# Substitutions in a minibinder against a cold-shock protein

The target was a cold-shock protein from Brevundimonas.

Target sequence: MDFDELVRIGWSPTLWKEEAAMPTGTLKFVSPDGRFGMISRDDKAPKVFVHINEARRAGLEDLPFGARFRFDVDADTETRPQAINLERL

Starting binder: SPEDRAILEYLDKMEDFMENNYKYMSEEQREEFLEVIRYIEENGSVEDYEVEEPEESDLGIMVHVIKLMLRKYPGYRREIIRRIKRLLRRLEAQ

This is the structural model for those sequences.
């Protein structure tokens, strides 16, 4: 079965990869000026950096310490991973 | 005191932040960060040490957060620096 036939029947390598469970976690650090934070992940993977702009995209005014989020991790090989697409739980 | 305990717990979280950012820093940035720590120890302040826009680099973010911590908690300057030096010594041993 070739690749074109897999796509025709609805198979997608990108869709399969993106169906993995989204991480969840708790905001455990907020810098003194409120611009930067660290989310402690429930799955015990390394903590992930978050910028206040991502909270603002999610409709929040700030990074609320102790808040819980569902999120994606945007990992660039040349920069630190960061949380994006926040959804407050 | 409850206030002291809360501040020390926040310093624990600052250390986690520093560690998670330090591992993405280049060797050159790490060397510059060590110079910042020496500068603070020798001068008792970091106000004369300017950094580029903090959102532009892991080094800039680290130095920016240290400046904010020292400004917000002046009575904990020695403790803040001691914790950062201990962290760096541990990370260099890895």
């Amino acid at each position: 079965m070739d690749f074109d036939e897999l796509v025709r029947i609805g198979w997608s390598p990108t869709l399969w990869k993106e169906e993995a469970a989204m991480p969840t976690g708790t905001l455990k650090f907020v810098s003194p000026d409120g611009r930067f934070g660290m989310i402690s992940r429930d799955d015990k993977a390394p903590k992930v950096f978050v910028h206040i702009n991502e909270a603002r995209r999610a409709g929040l005014e700030d990074l609320p310490f102790g808040a819980r989020f569902r999120f994606d991790v945007d990992a660039d090989t040349e920069t630190r991973p960061q949380a994006i697409n926040l959804e407050r739980l | 005191s409850p206030e002291d305990r809360a501040i020390l717990e926040y310093l624990d979280k600052m250390e986690d932040f520093m560690e998670n950012n330090y591992k993405y820093m280049s060797e050159e940035q790490r060397e510059e960060f060590l110079e910042v720590i020496r500068y603070i120890e020798e001068n008792g302040s970091v106000e004369d040490y300017e950094v580029e826009e903090p959102e532009e680099s892991d080094l800039g973010i680290m130095v920016h957060v240290i400046k904010l911590m020292l400004r917000k908690y002046p009575g904990y300057r020695r403790e803040i620096i001691r914790r950062i030096k201990r962290l760096l010594r541990r990370l260099e041993a890895q």

All structures and binding outcomes described here were predicted by computer, and none was measured.

## Helix 1 and the target's strands

The first design made the substitution Asn20Leu in the binder's helix 1, where the asparagine had rested against the target's Met38. The calculation strongly favored it, and it became the baseline for later comparisons. Leucine kept that contact and also reached the target's Lys47 and Phe49. A methionine, an aromatic ring and the hydrocarbon stem of a lysine make a greasy surface, which probably suited leucine better than a polar amide.

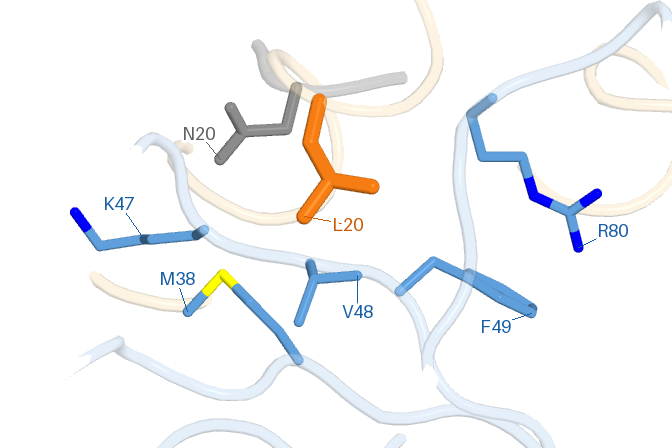
Asn20Leu near the target's Met38, Lys47 and Phe49, with the old side chain in gray, the new one in orange and target residues in blue. These views use one predicted model apiece and draw its polar contacts as dashes; the text counts only contacts that most of the models share.

Next came Tyr10Phe with Lys72Arg. Tyr10 had packed against the target's Phe29 and hydrogen-bonded to the backbone of its Val30, while Lys72, in helix 3, only grazed the target's Pro32. The pair was strongly disfavored, and no reliable binding arrangement emerged. Phenylalanine lacks tyrosine's hydroxyl, so a lost hydrogen bond was a plausible cause, though neither substitution was tested alone.

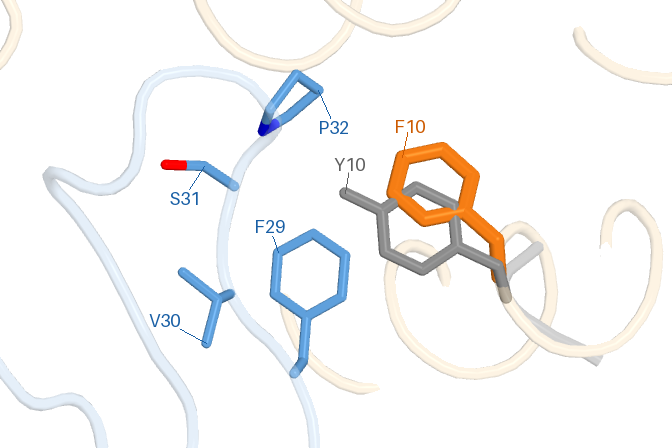
Tyr10Phe, laid onto the earlier design's pose, beside the target's Phe29, Val30 and Pro32.

## Helix 3 and the preceding loop

Met69Trp replaced a helix 3 side chain that lay against the target's Pro32. The calculation came out heavily against it. Tryptophan hardly reached that proline, and the binder's Pro54 lost contact with the target's Phe36. The rigid ring may have fitted poorly where a flexible methionine could adapt, but these small changes did not fully explain so large a penalty.

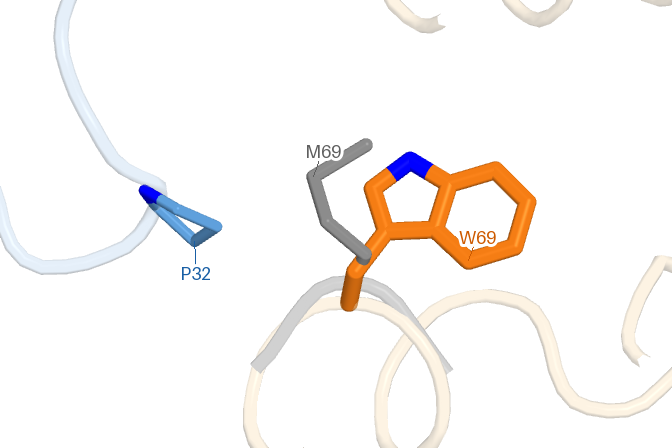
Met69Trp next to the target's Pro32.

In the binder's loop, Glu55Lys reversed the charge of a residue that had formed a salt bridge with the target's Arg35. This design was also strongly disfavored. The lysine lay against the target's Phe49 and made a backbone-to-backbone hydrogen bond with its Arg80, while contacts along helix 1 shifted. Exchanging attraction to Arg35 for repulsion probably unsettled the arrangement.

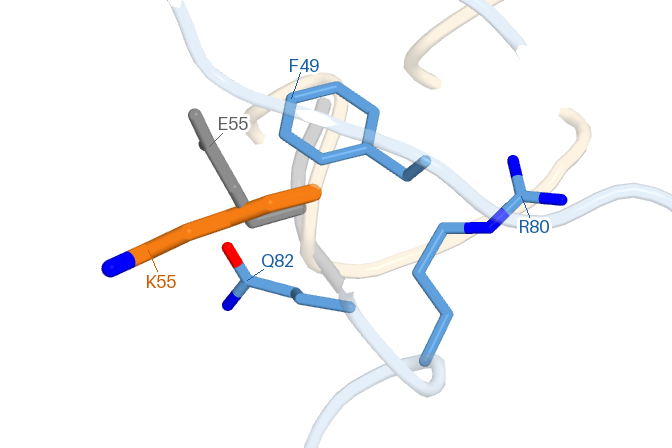
Glu55Lys, with the old binder laid onto the new pose, near the target's Phe49, Arg80 and Gln82.

## Around the target's Phe29, Met38 and Phe49

Lys13Asp shortened a helix 1 residue that had touched the target's Lys28, Phe29 and Met38, and made it negative. The calculation was essentially indifferent, so the baseline kept its lysine. Aspartate touched only Phe29, while the binder's Asp16 regained a salt bridge to the target's Lys47 that the starting design had made. Either lysine's extra contacts were worth little or the salt bridge offset their loss.

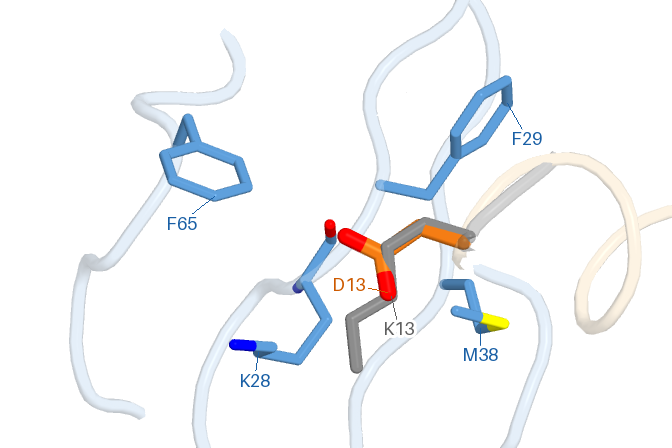
Lys13Asp among the target's Lys28, Phe29 and Met38.

Met14Phe and Ile61Tyr together introduced aromatic rings into helices 1 and 3. Met14 had leaned on the target's Phe29, and Ile61 on its Phe36 and Phe49. The combination was disfavored by a wide margin. Phe14 scarcely met Phe29, whereas Tyr61 kept isoleucine's partners and added the target's Arg80. The binder's Phe17 also lost contact with the target's Gly37, suggesting that one or both larger rings disturbed the close fit.

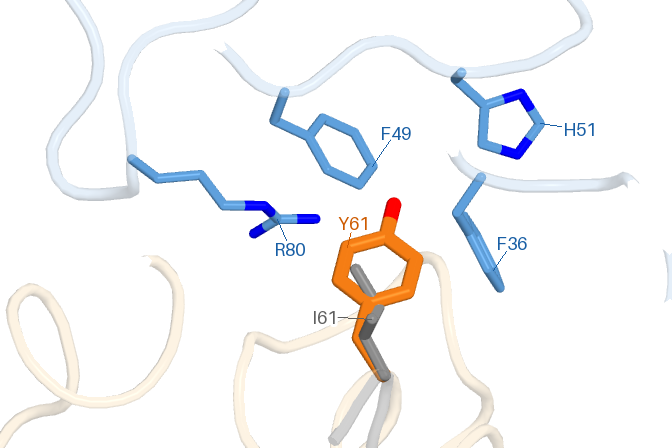
Ile61Tyr beside the target's Phe36, Phe49 and Arg80.

Another design combined Leu20Ile with Leu68Trp. Leu20 had covered the target's Met38, Lys47 and Phe49, and Leu68, in helix 3, had met its Pro32 and Asp33. The calculation strongly disfavored the result. Isoleucine retained only Met38, and tryptophan found no new partners. Isoleucine branches closer to the backbone than leucine and may have lacked the reach, although the bulk of Trp68 could also have been responsible.

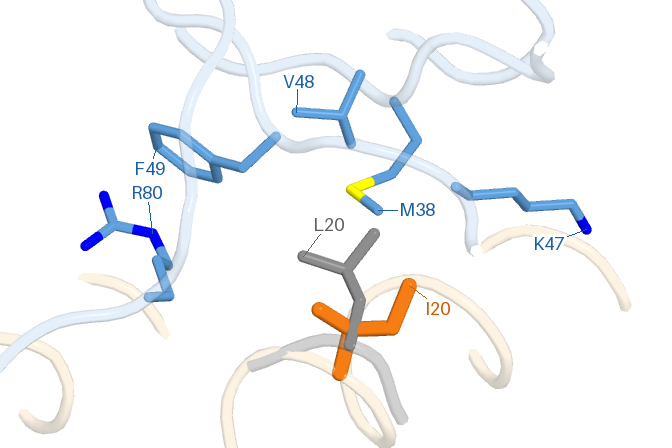
Leu20Ile near the target's Met38, Lys47 and Phe49.

Phe17His was then paired with Leu68Phe. Phe17 had sat amid the target's Phe29, Phe36, Gly37, Met38 and Phe49, with Leu68 against the target's Pro32 and Asp33. This design was heavily disfavored and yielded no dependable model of the complex. A polar ring in such a hydrophobic site was the likelier problem, but this design could not separate the two substitutions.

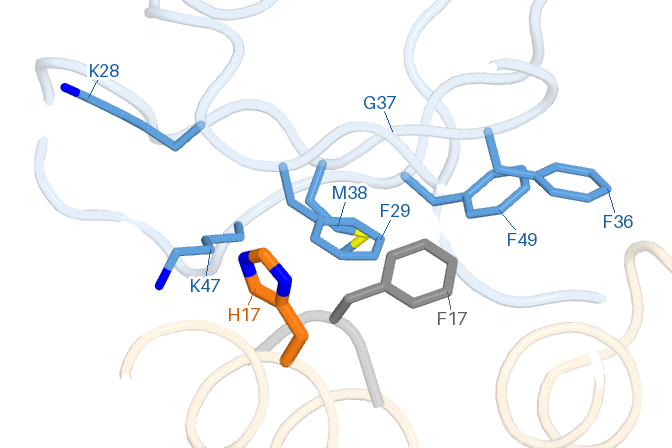
Phe17His among the target's Phe29, Phe36, Met38 and Phe49.

Lys13Asp returned alongside Leu20Asn, which restored the starting residue at that position. Lys13 had contacted the target's Lys28, Phe29 and Met38, and Leu20 its Met38, Lys47 and Phe49. The calculation disfavored the pair. Asp13 held on to just Phe29, and Asn20 to just Met38. Since Lys13Asp alone had been neutral, the cost most likely came from giving up leucine's hydrophobic packing.

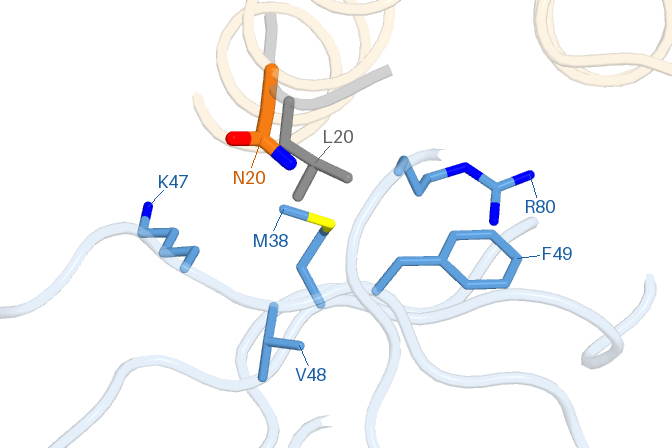
Leu20Asn beside the target's Met38, Lys47 and Phe49.

Lys13Asn and Asn21Met were made together in helix 1. The lysine had lain across the target's Lys28, Phe29 and Met38, and Asn21 had hydrogen-bonded to the target's Arg80. The calculation favored this design, and both substitutions joined Leu20 in the new baseline. Asn13 packed against Lys28 and Phe29 and hydrogen-bonded to the Lys28 backbone. Met21 packed against the target's Phe49 and Arg80, and the salt bridge from the binder's Asp16 to the target's Lys47 returned. The new hydrogen bond, the wider hydrophobic cover or both could have accounted for the gain.

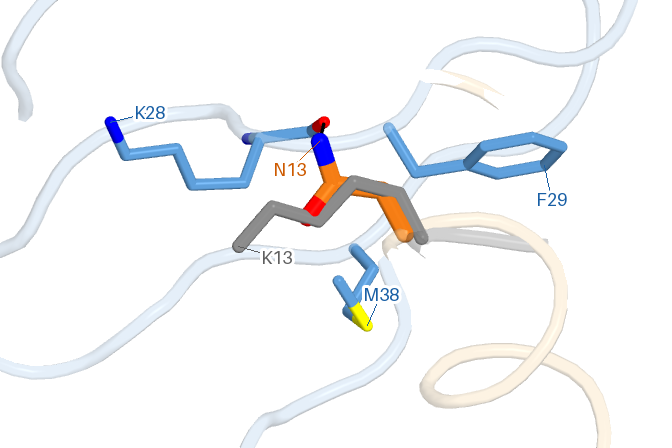
Lys13Asn near the target's Lys28, Phe29 and Met38.

Leu20Ala trimmed a side chain that, in this baseline, touched the target's Lys47, Val48 and Phe49. It was disfavored by the calculation. Alanine merely brushed Lys47. As with asparagine, contact with Phe49 disappeared, suggesting that the position needed length as well as nonpolar character.

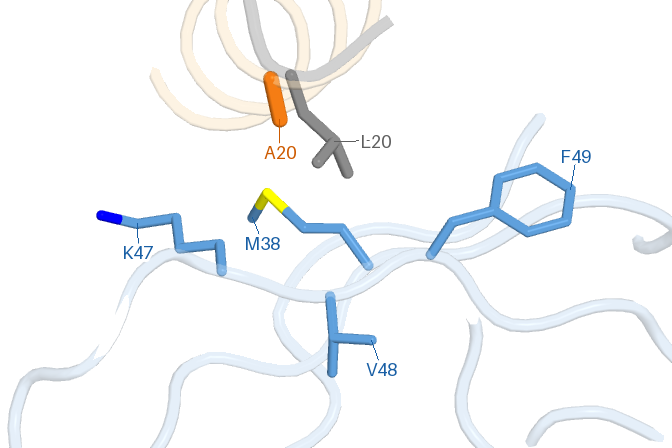
Leu20Ala beside the target's Lys47, Val48 and Phe49.

## Polar contacts and neighboring hydrophobic sites

Asn13Ile was combined with Glu55Thr. Asn13 had touched the target's Lys28 and Phe29, with a hydrogen bond to the Lys28 backbone, and Glu55 had paired with the target's Arg35. The calculation disfavored this design. Isoleucine packed against the target's Phe29 and Phe65 without that hydrogen bond, and threonine made only glancing contact with its Arg35 and His51. Either polar loss could have mattered, and the loss of the salt bridge echoed Glu55Lys.

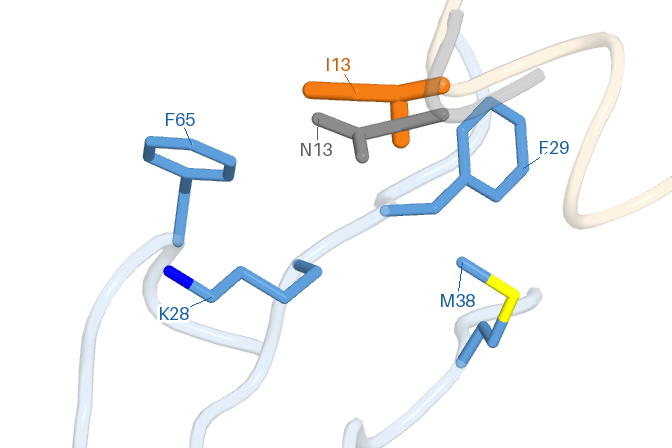
Asn13Ile among the target's Lys28, Phe29 and Phe65.

His64Arg altered a helix 3 residue that had hydrogen-bonded to the target's Asp33 and Arg35. It was neither favored nor disfavored, and histidine stayed. Arginine formed a salt bridge with Asp33 and packed against the target's Phe36, but brought its positive charge close to Arg35. The binder's Glu56 also paired with Arg35, while its Asp16 lost the salt bridge to the target's Lys47. These gains and costs seem to have canceled.

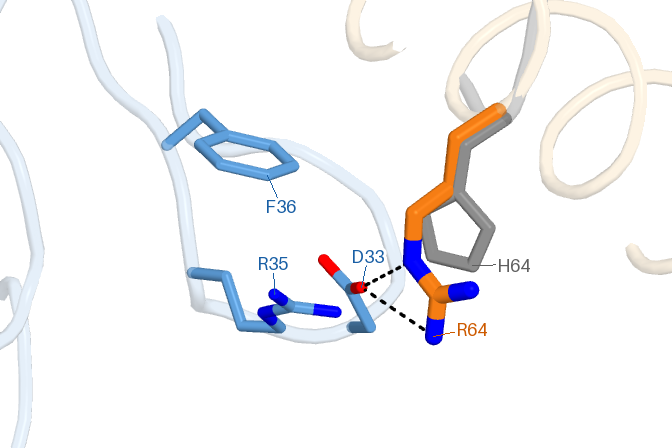
His64Arg near the target's Asp33, Arg35 and Phe36.

Phe17His was next tried alone, replacing the ring that contacted the target's Phe29, Phe36, Gly37, Met38 and Phe49. The calculation strongly disfavored it. Of those partners, histidine kept only Phe29. This substitution was therefore damaging without Leu68Phe, probably because a smaller, more polar ring could not fill the hydrophobic site.

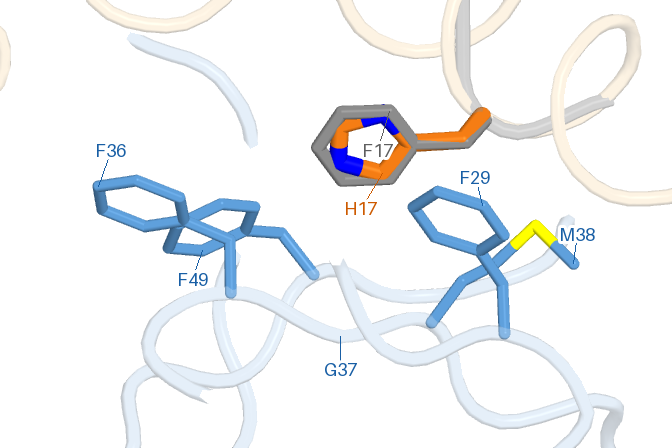
Phe17His beside the target's Phe29, Phe36, Gly37, Met38 and Phe49.

Lys72Gln removed the charge from a residue that had only skimmed the target's Pro32. The calculation showed no real preference, and the baseline stood. Glutamine was just as peripheral, and the binder's Asp16 again lost its salt bridge without evident cost. This tolerance made Tyr10Phe the stronger suspect in the earlier pairing with Lys72Arg, though arginine need not behave like glutamine.

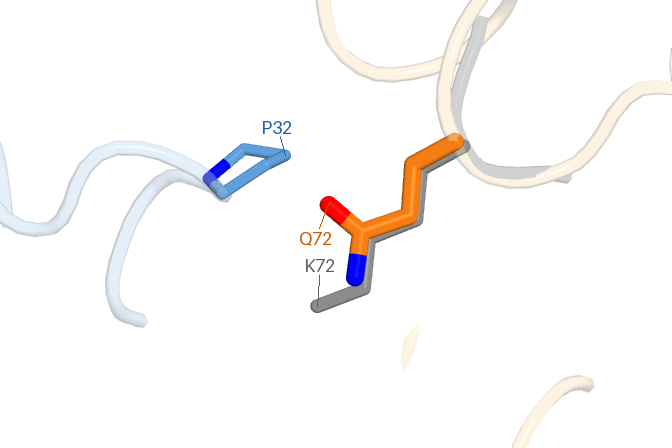
Lys72Gln near the target's Pro32.

## The target's aromatic face

Tyr10Trp came with Ile61Leu. Tyr10 had engaged the target's Phe29 and the backbone of its Val30, while Ile61 had rested on the target's Phe36 and Phe49. The pair was strongly disfavored. Yet tryptophan kept the packing and hydrogen bond and added the target's Ser31 and Pro32, and leucine kept isoleucine's partners. Those contacts did not explain the outcome. Elsewhere, the binder's Phe17 and Leu20 lost touch with the target's Gly37 and Lys47, respectively, hinting that helix 1 sat differently.

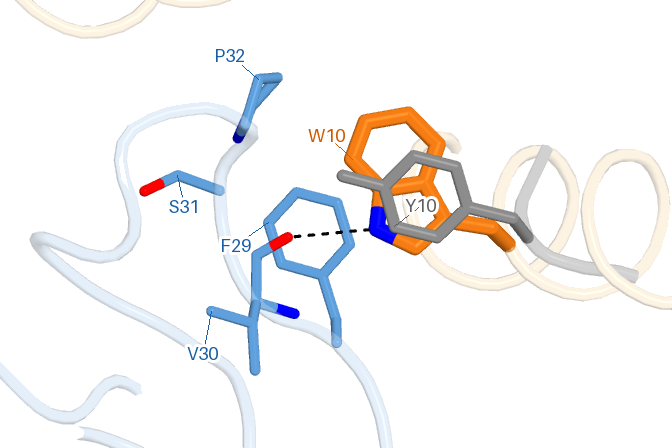
Tyr10Trp beside the target's Phe29, Val30, Ser31 and Pro32.

Phe17Gln put a flexible amide where the ring had met the target's Phe29, Phe36, Gly37, Met38 and Phe49. The calculation went firmly against it and could not place the binder with confidence. Together with the histidine designs, this suggested that the site depended on a large nonpolar side chain.

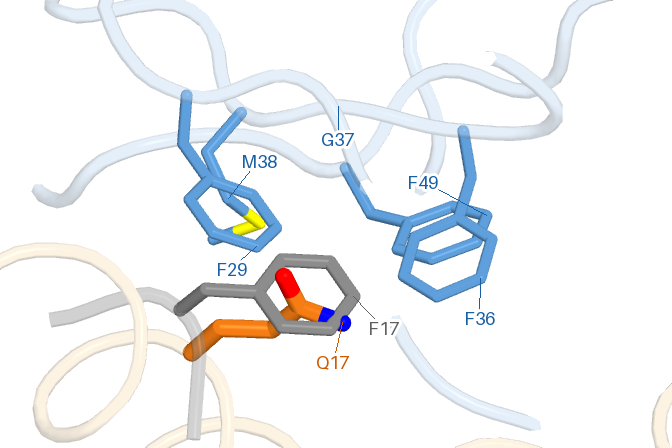
Phe17Gln among the target's Phe29, Phe36, Met38 and Phe49.

Asp16Trp was paired with Ile61Tyr. Asp16 had touched the target's Met38 and formed a salt bridge with its Lys47, and Ile61 had packed against the target's Phe36 and Phe49. This design was strongly disfavored. Trp16 touched only Lys47 and could not pair with its charge. Tyr61 left Phe49, hydrogen-bonded to the target's Ser31 and Asp33, and lay against its Asp33, Arg35 and Phe36. Tyrosine may have been a poor fit, since both designs containing it here fared badly, but it was never tested alone.

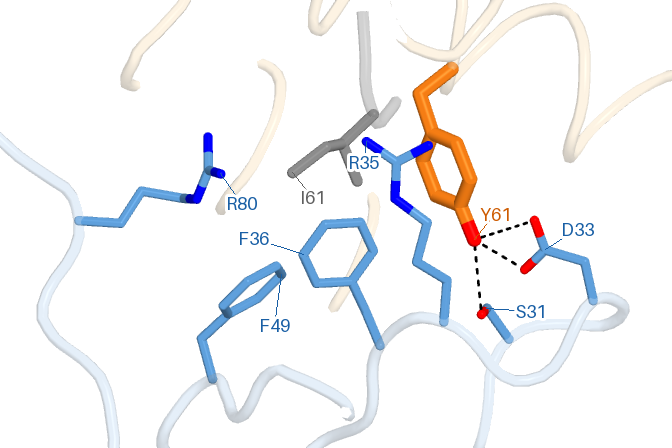
Ile61Tyr near the target's Ser31, Asp33, Phe36 and Phe49.

## The whole interface

The best design carried Lys13Asn, Asn20Leu and Asn21Met. The calculation strongly favored it over the starting binder and predicted its interface with confidence.

Final binder: SPEDRAILEYLDNMEDFMELMYKYMSEEQREEFLEVIRYIEENGSVEDYEVEEPEESDLGIMVHVIKLMLRKYPGYRREIIRRIKRLLRRLEAQ

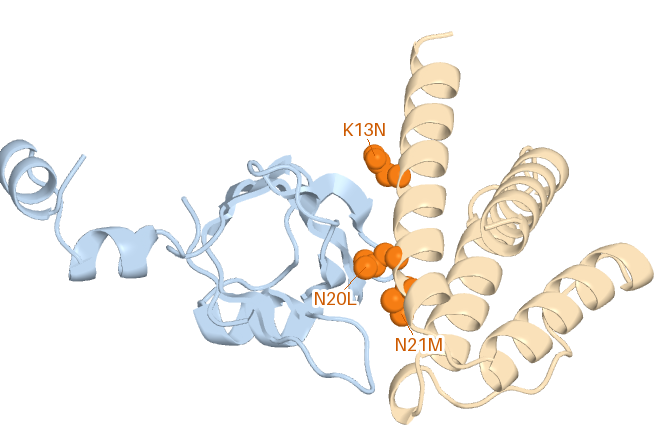
The final complex, with the target in pale blue, the binder in pale orange and side chains that differ from the start as orange spheres.

The predictions favored well-fitted hydrophobic cover over the target's Phe29, Phe36, Met38 and Phe49. On the binder, that meant phenylalanine at position 17 and leucine at 20, long and nonpolar enough to reach the target's Phe49. Methionine at 21 and asparagine at 13 were favored as a pair. Methionine was preferred to tryptophan at 69. Tyr10, Met14, Ile61 and Leu68 also appeared worth keeping, although they were changed only in combinations.

Around this core, the predictions favored an acidic residue at binder position 55 to pair with the target's Arg35. The binder's Tyr24 and Asp58 met the target's Arg80 but were never varied. Position 64 accepted arginine, position 72 accepted glutamine, and the salt bridge from the binder's Asp16 seemed dispensable. The changes to avoid, by these predictions, were polar residues at 17, short or polar ones at 20, a positive charge at 55 and bulkier rings at sites that were already packed.